# Reading a minibinder interface on a corrinoid adenosyltransferase

The surface covered here is a patch where two kinds of chemistry sit side by side. Helices supply several arginines, with an acidic residue and some greasy side chains among them, and neighboring loops add an exposed phenylalanine, a tryptophan and more arginine. The target is a corrinoid adenosyltransferase from Pseudomonadota, an enzyme that attaches an adenosyl group to cobalamin; the sequence may be one domain of it. The binder is a 75-residue helical minibinder.

Every structure and binding outcome below is a computer estimate based on predicted interfaces, and nothing has been measured in the lab.

Target sequence: MRLGKITTRTGDDGTTGLADGSRLPKDHPRIVAIGSVDELNSHLGLLLTEALPDEVRAELLRIQNDLFDFGGMLATPGAPFDAGKLARLDEAITRYNADLPPLREFILPGGTRAAALCHVSRSVARRAERDFNSLVQNEIAPREGLQYLNRLSDLLFVLCRVLNLAAGQPETLWQR

Starting binder sequence: MTFAEALKMHLLNPAIDFTPKMMFLFLEEEELIEILKEFGISDELSNQIIEAQKKGDFDKIDELLEKVKEEVKNS

Here is the predicted structure of the unmutated complex.
């Protein structure tokens, strides 16, 4: 089909399409949640431009693939959540935290550039969790997605500490 | 303001309650025990938090945080 003098643009009517062919308003909680997960994954992509320990790089790449799958789950109403992805986050948190000194005080987000970008990703994951919660309250979506996003922010916090430790960068303590 | 007072203030603010969760999960155990005593919450709740931290029980910590918020608000 040839477009005439008028160029049509998909989405100009304030809606967007899902994988099943249905359309929703761009501000629908499902669309908002999809966008937040995509934004989170983009921030991880930015973090991955930094020099990272090989293990951390591999972990972040696995998370990016899992977030892509998560977005696909959101774009396919009724799709189940893969509980194995949550279990991998739990295992990773335990493994990385085992080599960190215990916290004794609040830390401020920051340190090396990589750690700071990881803290940004952590904060975006928390917003994605809130956006997903709005979807769960209003639509059919697996509640295990809330657990995943919540746990992902926990893992990213641990990785921020790992990145600073690996660089010999002291964490900045909150001063009251 | 003490560390415990700052943590309590963050706990009662939903926009920033992430930081208390990190402390319940990752704070040195003896420091966490001292903070929970300063919070003035029940011994039973305090023991459940310490046990959950030792086990790395992330879901239990989330549950217990809500109970701590309730006890702190009522004290």
């Amino acid at each position: 089909m040839r477009l005439g003098k008028i160029t049509t643009r998909t989405g100009d009517d304030g809606t967007t399409g899902l994988a099943d062919g249905s359309r929703l308003p761009k501000d629908h909680p499902r669309i908002v949640a999809i966008g937040s997960v995509d934004e989170l994954n983009s921030h991880l992509g930015l973090l991955l431009t930094e020099a990272l320990p090989d293990e951390v790089r591999a972990e972040l790449l696995r998370i990016q693939n899992d977030l892509f799958d998560f977005g696909g789950m959101l774009a396919t109403p009724g799709a189940p959540f893969d509980a194995g992805k949550l279990a991998r986050l739990d295992e990773a948190i335990t493994r990385y935290n085992a080599d960190l000194p215990p916290l004794r005080e609040f830390i401020l987000p920051g340190g090396t550039r990589a750690a700071a970008l990881c803290h940004v990703s952590r904060s975006v994951a928390r917003r994605a969790e809130r956006d997903f919660n709005s979807l769960v309250q209003n639509e059919i979506a697996p509640r295990e997605g809330l657990q995943y996003l919540n746990r992902l922010s926990d893992l990213l916090f641990v990785l921020c500490r790992v990145l600073n430790l690996a660089a010999g960068q002291p964490e900045t303590l909150w001063q009251r | 303001m003490t560390f415990a007072e700052a943590l309590k203030m963050h706990l009662l603010n939903p926009a920033i309650d992430f930081t208390p969760k990190m402390m319940f999960l990752f704070l040195e155990e003896e420091e966490l025990i001292e903070i929970l005593k300063e919070f003035g919450i029940s011994d039973e709740l305090s023991n459940q938090i310490i046990e959950a931290q030792k086990k790395g029980d992330f879901d239990k910590i989330d549950e217990l945080l809500e109970k701590v918020k309730e006890e702190v608000k009522n004290s």

In the starting model, binder helix 1 lays Phe3, Ala6, Leu7 and His10 over target Phe106. Helix 2 carries Phe18 against target Arg122, Arg126 and Phe157, Lys21 against target Asp154, and Phe26 into a pocket of target Ile93, Asn97 and Val158. Glu28, in the loop after helix 2, pairs with target Arg104. On helix 5, Phe58 covers target Ile93, and Asp59 pairs with target Arg151. Each candidate below is built on the current lead, the best design up to that point.

## 1. Lys21→Gln and Glu28→Asp

This candidate makes one change in helix 2 and one in the loop that follows it. By the model it is far less likely to bind than the starting design, which stays as the current lead. Lys21 has a hydrogen bond to target Asn150 and a salt bridge with target Asp154, while Glu28 has a salt bridge with target Arg104. The prediction does not settle on a reliable placement for the new version, so there are no new contacts to read. Gln is neutral and cannot replace the salt bridge to Asp154, which probably hurts; Asp28 keeps its charge on a shorter side chain. The two effects can't be separated.

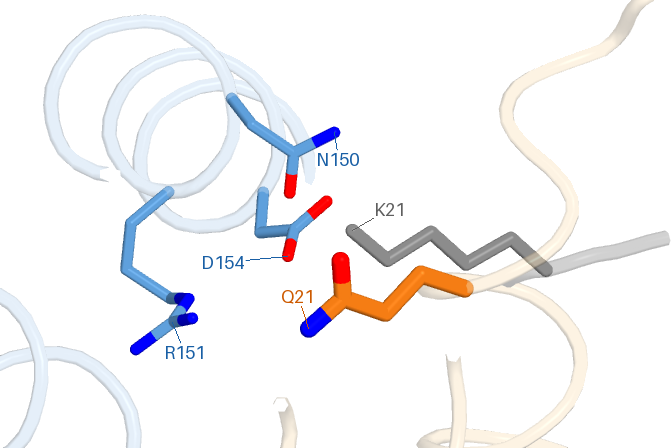
Lys21→Gln laid onto the earlier design's pose, with the old side chain gray, the new one orange and target Asn150, Arg151 and Asp154 blue. Only one of the repeated predictions is pictured each time, with dashes for its possible hydrogen bonds; the discussion ignores those that don't recur across predictions.

## 2. His10→Ile, Leu25→Met, Phe26→Tyr and Glu31→Ile

Four changes arrive together, in helices 1, 2 and 3. The predicted effect is close to neutral, so the current lead is kept and none of them carries forward. Ile10 still covers target Phe106, as His10 does. Met25 finds no lasting contact, and Leu25 has only a slight one with target Asp154. Tyr26 gives up target Ile93 but keeps Asn97 and Val158, adds Leu103, and gains a backbone-to-backbone hydrogen bond there. Ile31 lies against target Arg104, which Glu31 only grazes. Elsewhere, Met1 loses its backbone hydrogen bond to target Arg176 and Thr19 leaves Phe106. The gains and losses perhaps cancel.

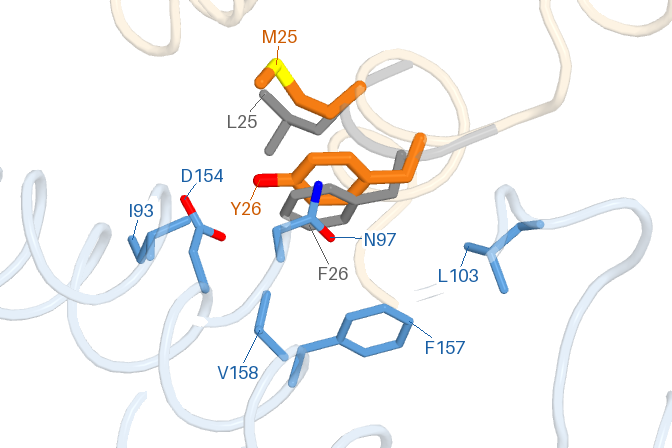
Phe26→Tyr and Leu25→Met near target Ile93, Asn97, Leu103 and Val158.

## 3. Leu7→Ile and Phe18→Pro

One change is in helix 1 and the other at the start of helix 2. The pair is superior by the score, so both carry forward into a new current lead. Ile7 covers target Phe106 just as Leu7 does. Phe18 lies across target Arg122, Arg126 and Phe157, whereas Pro18 makes only light contact with Arg122 and Phe157. The design therefore scores better with less contact at position 18, and the contacts don't explain why.

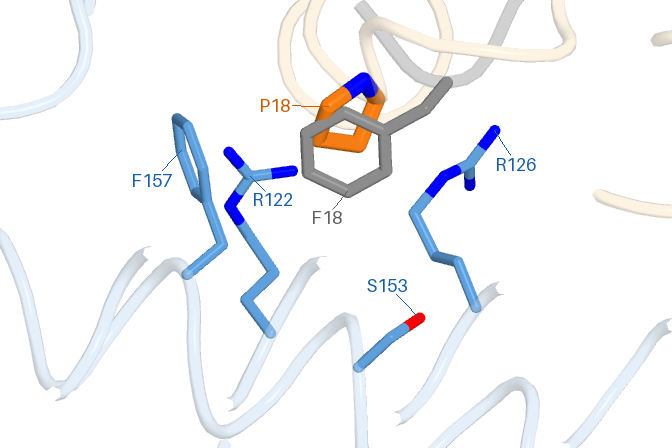
Phe18→Pro beside target Arg122, Arg126, Ser153 and Phe157.

## 4. Ala15→Asp and Phe58→Asp

Here an acid is placed in the loop between helices 1 and 2, and another on helix 5. Computed binding goes down, and the current lead stays. Ala15 has no lasting target contact, and Asp15 only skims target Arg126 and Arg130. Phe58 rests on target Asp90, Ile93 and Arg151. Asp58 keeps Arg151 and forms a salt bridge with it, but loses Ile93 and comes close to target Asp154, which has the same charge. Swapping greasy cover for a charge near another acid is a likely part of the cost, even though Met9 and His10 gain contact with target Trp174.

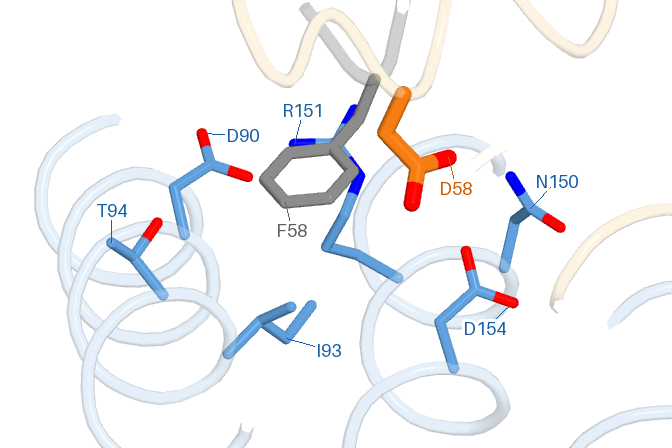
Phe58→Asp among target Ile93, Arg151 and Asp154.

## 5. Asp17→Glu and Met22→Phe

Both changes enlarge a side chain, one just before helix 2 and one within it. The candidate is inferior by the score, and neither change is kept. On paper the contacts improve. Asp17 makes only slight contact with target Arg126 in the current lead, while Glu17 forms salt bridges with target Arg122, Arg126 and Arg130. Met22 touches target Asp154 and Phe157; Phe22 keeps Phe157 and adds Leu103 and Phe106. The visible loss is Lys21's packing against Asp154. That seems too little to account for the drop, so the contacts leave this result largely unexplained.

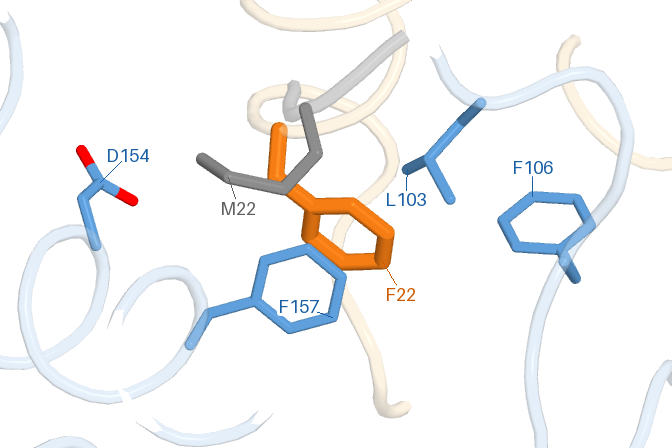
Met22→Phe beside target Leu103, Phe106, Asp154 and Phe157.

## 6. Lys21→Tyr and Glu31→Val

This candidate removes a charge from helix 2 and another from helix 3. It is expected to reduce affinity, and the current lead holds. Lys21 bonds to target Asn150 and pairs with target Asp154, despite sitting near the like-charged Arg151. Tyr21 has no lasting contact with the target. Val31 rests on target Arg104, and Glu28 gains a backbone-to-backbone hydrogen bond with Leu103, but His10 comes away from Phe106. A plausible reason for the drop is that neutral Tyr leaves Asp154 without its positive partner.

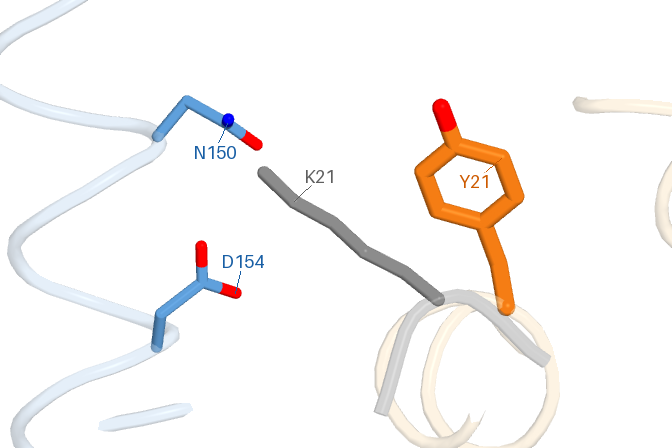
Lys21→Tyr near target Asn150 and Asp154.

## 7. Phe26→Tyr, Glu28→Lys, Phe58→Asn and Asp59→Pro

Four changes fall on helix 2, the loop after it and helix 5. The predicted effect is strongly negative, and the lead is unchanged. All four positions have work to do in the current lead: Phe26 sits on target Ile93, Asn97 and Val158, Glu28 pairs with Arg104, Phe58 covers Ile93, and Asp59 bonds to Gln147 and pairs with Arg151. The new version gets no trustworthy placement on the target. Lys28 would probably repel Arg104, since both are positive, but the other three changes may matter as much.

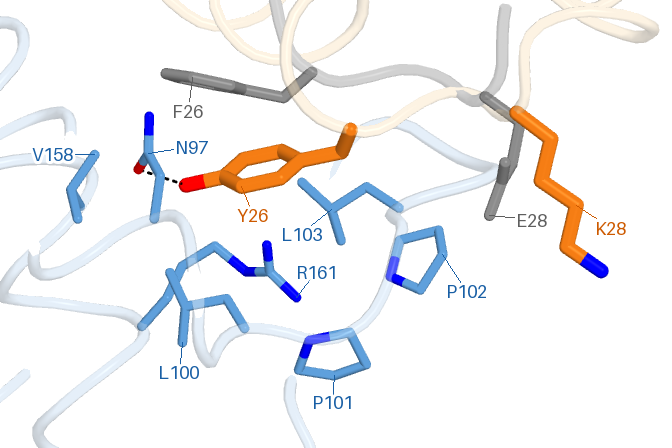
Phe26→Tyr and Glu28→Lys near target Asn97, Leu100, Pro102 and Leu103.

## 8. His10→Gly and Pro18→Asp

One change strips a side chain from helix 1, and the other puts an acid at the start of helix 2. By the model this candidate is much less likely to bind, so the current lead remains. Asp18 does find partners, with salt bridges to target Arg122 and Arg126 where Pro18 has only light contact. Gly10, however, loses His10's contact with target Phe106. With no side chain to cover that ring, Gly may well cost more than the new salt bridges return, though the pair was not tested apart.

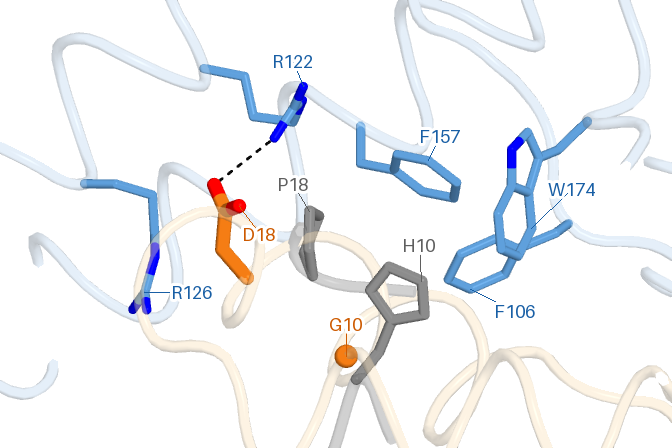
Pro18→Asp and His10→Gly, with target Phe106, Arg122, Arg126 and Phe157.

## 9. Ile7→Leu, Ile16→Asp, Pro18→Phe and Asp59→Ser

Two of these changes restore the starting residues at 7 and 18; the other two are new. Computed binding goes up, and all four carry forward into a new current lead. Leu7 covers target Phe106 as Ile7 does. Asp16, in the loop before helix 2, has no lasting contact, and Ile16 has only a faint one with Arg126. Phe18 spreads over target Arg122, Arg126, Ser153 and Phe157. Ser59 gives up Asp59's bond to Gln147 and salt bridge with Arg151, keeping a hydrogen bond to Arg151. Glu28 also gains a backbone-to-backbone hydrogen bond with Leu103. The wide aromatic cover from Phe18 probably helps, but Phe18→Pro was also part of an improvement, so it can't take sole credit.

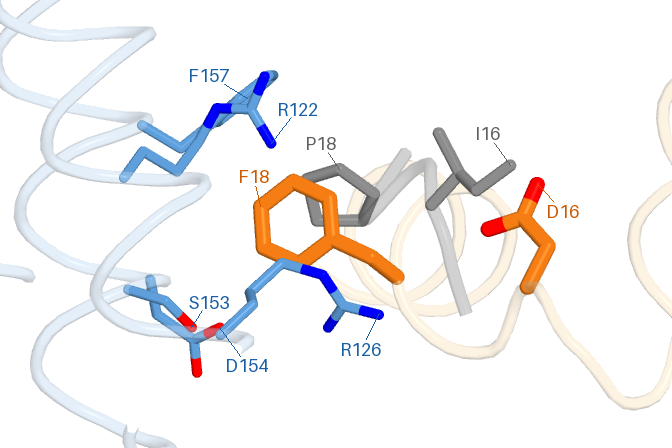
Pro18→Phe and Ile16→Asp near target Arg122, Arg126, Ser153 and Phe157.

## 10. Phe3→Ile, Ala6→Leu, Phe18→Tyr and Glu31→Val

The changes span helices 1, 2 and 3. This candidate is far inferior by the score, and none is adopted. Ile3 still touches target Glu105 and Phe106, and Leu6 still touches Phe106 and Trp174. Tyr18 gains a hydrogen bond to target Arg122 but loses Ser153 and Phe157. Val31 lies on target Arg104 without the salt bridge Glu31 has in the current lead. That lost charge pair is one likely contributor among four changes.

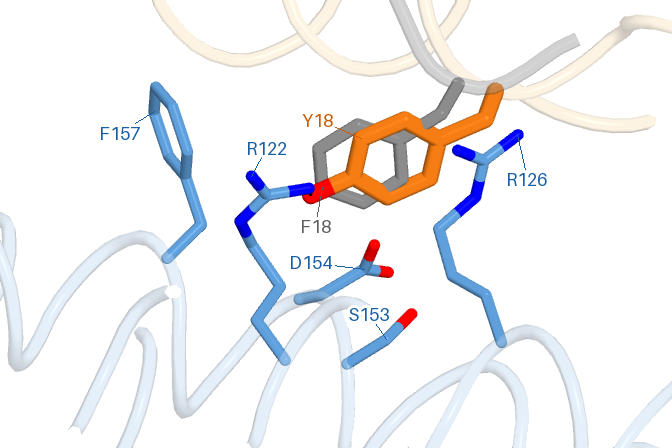
Phe18→Tyr beside target Arg122, Arg126, Ser153 and Phe157.

## 11. Phe18→Tyr and Asp62→Ser

Tyr18 returns with a different companion, this time on helix 5. The candidate is less likely to bind, by the model, and the current lead stands. Position 18 behaves as before: a hydrogen bond to target Arg122 is gained, and contact with Ser153 and Phe157 is lost. Asp62 only brushes target Asn150, and Ser62 has no lasting contact at all. Phe26 also drops its contact with Ile93. The loss of greasy contact with Phe157 may outweigh the polar gain.

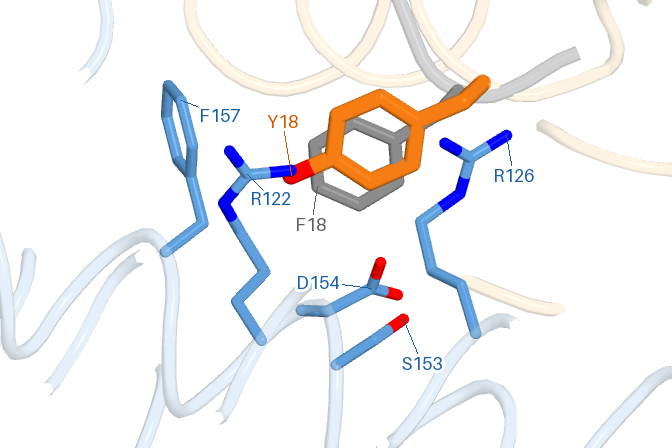
Phe18→Tyr beside target Arg122, Arg126 and Phe157.

## 12. Met1→Ile and Met23→Ala

Two methionines are replaced, one at the binder's first residue and one in helix 2. A large drop in affinity is expected, and the lead does not change. Met1 rests on target Trp174 and Met23 on target Phe106. The model finds no dependable placement for the new version, so its contacts can't be compared. Ala is much smaller than Met and probably leaves part of Phe106 uncovered, but the share due to Met1→Ile is unknown.

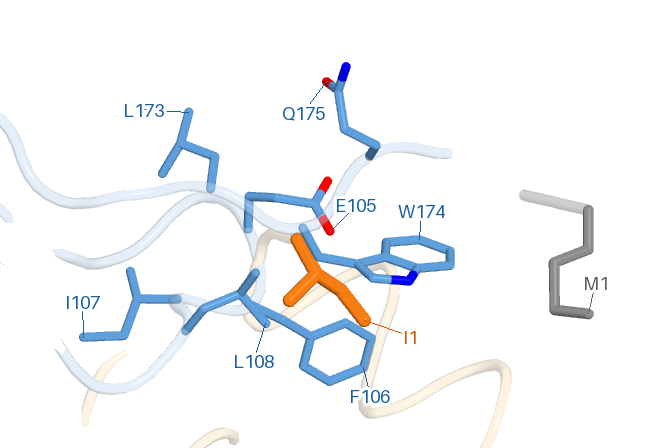
Met1→Ile laid onto the earlier design's pose, near target Glu105, Phe106 and Trp174.

## 13. Glu31→Asp and Ile61→Met

This pair touches helix 3 and helix 5. It is expected to enhance affinity, and both changes carry forward into a new current lead. Asp31 keeps the salt bridge with target Arg104. Position 61 has no lasting target contact before or after. Around them, Glu28 gains contact with Arg104, and Phe58 gains Asp154 and Val158, while Met1 leaves Trp174 and Lys21 loses its bond to Asn150. Keeping an acid opposite Arg104 is presumably useful, but it doesn't show why the shorter one should score better.

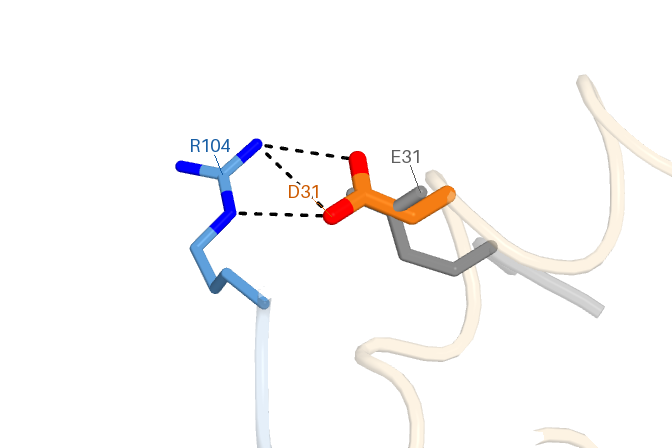
Glu31→Asp beside target Arg104.

## 14. Phe3→Lys, Phe18→Asp, Leu27→Ser and Lys60→Glu

This set is mostly polar replacements, spread from helix 1 to helix 5. The predicted effect is negative, and the current lead is retained. Lys3 does well locally: its side chain bonds to the backbone of target Arg104, pairs with Glu105 and still touches Phe106. Asp18 pairs with Arg122 but loses Ser153 and Phe157. Ser27 makes the same faint contacts with Pro102 and Leu103 as Leu27, and position 60 touches nothing either way. His10 also leaves Phe106. A small acid can't give Phe157 the greasy cover that Phe18 does, which may be part of the loss.

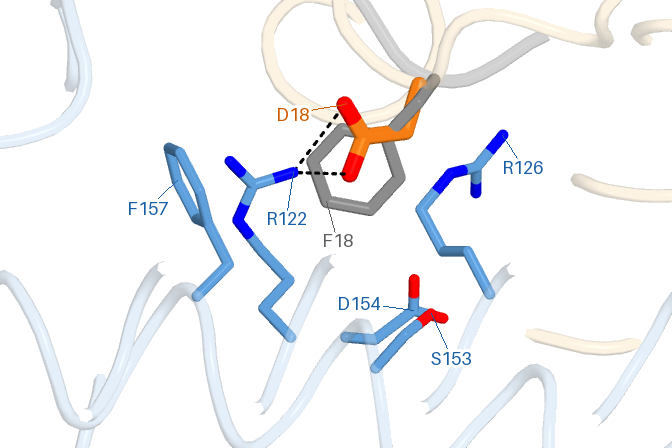
Phe18→Asp beside target Arg122, Arg126, Ser153 and Phe157.

## 15. Met1→Trp, Phe26→Lys, Asp31→Trp and Phe58→Tyr

Three aromatics and a lysine go in together. Computed binding falls, and the lead is unchanged. The whole binder shifts on the target, which blurs any local reading. Trp1 loses Met1's backbone hydrogen bond to Arg176. Lys26 bonds through its side chain to the backbone of target Asn97 and Leu100, but loses Phe157. Trp31 swaps the salt bridge with Arg104 for a hydrogen bond to that residue's backbone. Tyr58 gains a hydrogen bond to Asp154, and Phe18 retreats from Arg126, Ser153 and Phe157. The loss of Phe18's contacts fits the result, though no single change can be blamed.

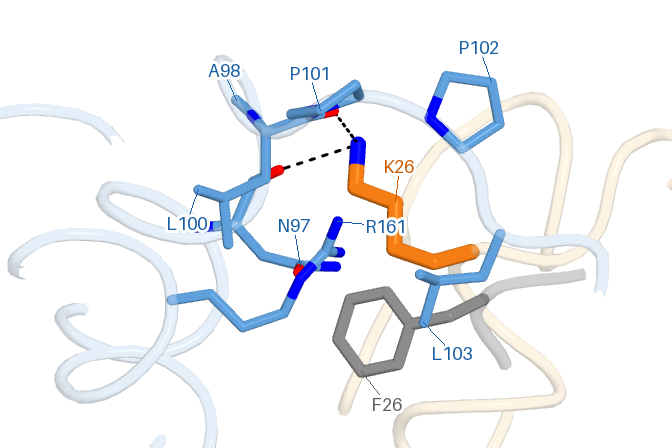
Phe26→Lys near target Asn97, Leu100, Pro102 and Leu103.

## 16. Leu27→Phe and Asp31→Glu

One change enlarges a loop residue, and the other restores the longer acid in helix 3. The candidate is inferior by the score, so the current lead keeps Leu27 and Asp31. Phe27 gains plenty, reaching target Leu103, Arg104, Glu105 and Phe106 where Leu27 has only faint contacts. Glu31 still pairs with Arg104. In exchange, His10 leaves Phe106, Phe26 leaves Leu103 and Phe58 leaves Asp154. Phe27 may be crowding its neighbors, but the contacts alone don't settle it.

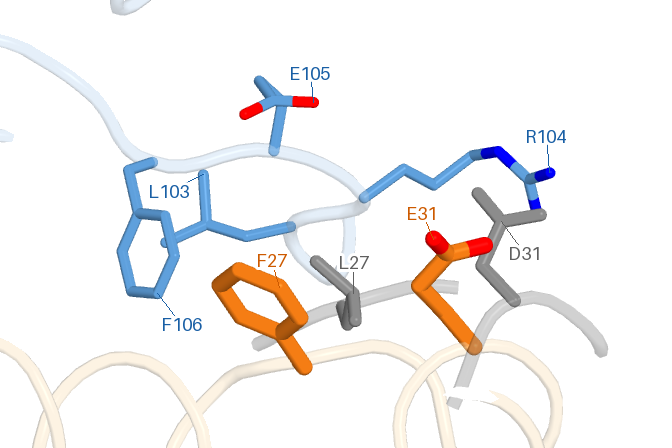
Leu27→Phe and Asp31→Glu near target Leu103, Arg104, Glu105 and Phe106.

## 17. Ala6→Thr, Lys21→Met, Glu28→Leu and Ser59→Trp

Four positions change, from helix 1 to helix 5. By the model, binding becomes far less likely, and the lead stays put. In the current lead, Ala6 touches target Phe106 and Trp174, Lys21 pairs with Asp154, Glu28 lies on Pro102 and Arg104, and Ser59 makes slight contact with Arg151. The new version has no reliable predicted placement. Met21 is uncharged and can't pair with Asp154, a likely share of the damage, with three other changes in play.

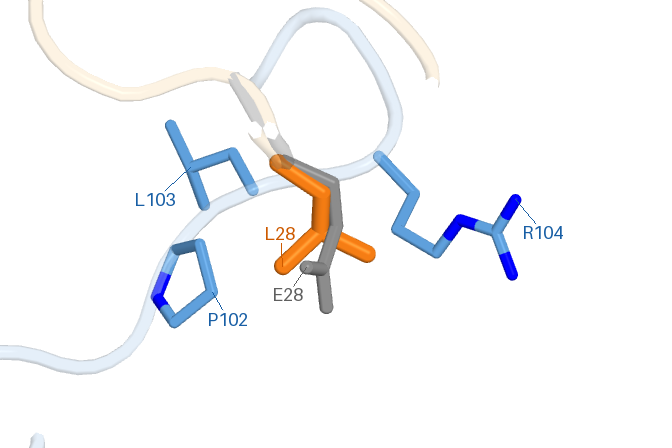
Glu28→Leu laid onto the earlier design's pose, near target Pro102, Leu103 and Arg104.

## 18. Met1→Val and Met23→Gln

Both methionines change again, to different residues. The pair is expected to reduce affinity, and the current lead is kept. Val1 loses the backbone hydrogen bond to target Arg176 and only grazes that residue. Gln23 still rests on Phe106, but its polar side chain is probably a poorer match for a greasy ring than Met.

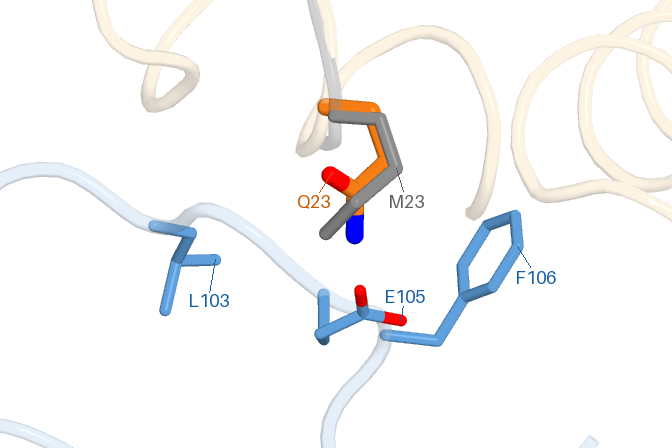
Met23→Gln near target Leu103, Glu105 and Phe106.

## The overall best

The best design is the one from candidate 13. It differs from the start by Ile16→Asp, Glu31→Asp, Asp59→Ser and Ile61→Met, and its predicted binding is far better than the starting design's.

Final binder sequence: MTFAEALKMHLLNPADDFTPKMMFLFLEEEDLIEILKEFGISDELSNQIIEAQKKGDFSKMDELLEKVKEEVKNS

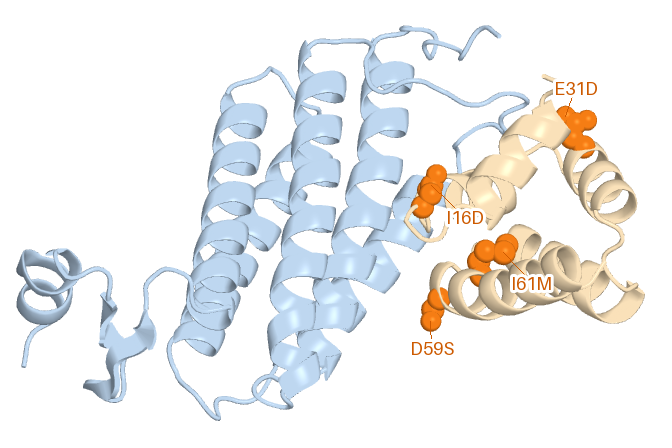
The whole final complex, with the target pale blue, the binder pale orange and the side chains that differ from the start as orange spheres.

## What this target wants from a binder

Every candidate combines at least two changes, so these lessons are what the predictions favor, not isolated effects.

The predictions favor a greasy cover over target Phe106, built from binder Phe3, Ala6, Leu7, His10 and Met23. Leu and Ile both appear in improved designs at position 7, and His10→Ile sits in a neutral set, but Gly at 10 and Ala or Gln at 23 appear only in candidates that lose ground.

Position 21 favors Lys, facing target Asp154. Gln, Tyr and Met all come with losses, and all lack the positive charge. Opposite target Arg104, an acid at 31 is favored; Asp belongs to the best design, while Val and Trp appear only in weaker ones and Ile in a neutral one. Glu28 also looks worth keeping, since Asp, Lys and Leu there all coincide with large losses.

For the greasy stretch along target Ile93, Val158 and Phe157, the predictions favor Phe at 58 and, less firmly, at 26, where Tyr is neutral in one set and part of a large loss in another. Position 18 is subtler: Phe is in the best design, Pro was in an earlier improvement, and Tyr and Asp, which bond to Arg122 but lose Phe157, do worse.

What to avoid is a lost or reversed charge opposite Asp154 or Arg104, and a polar group where an aromatic covers greasy surface. Adding contacts is no guarantee either: Glu17 with Phe22, and Phe27 with Glu31, gain contacts and still score worse.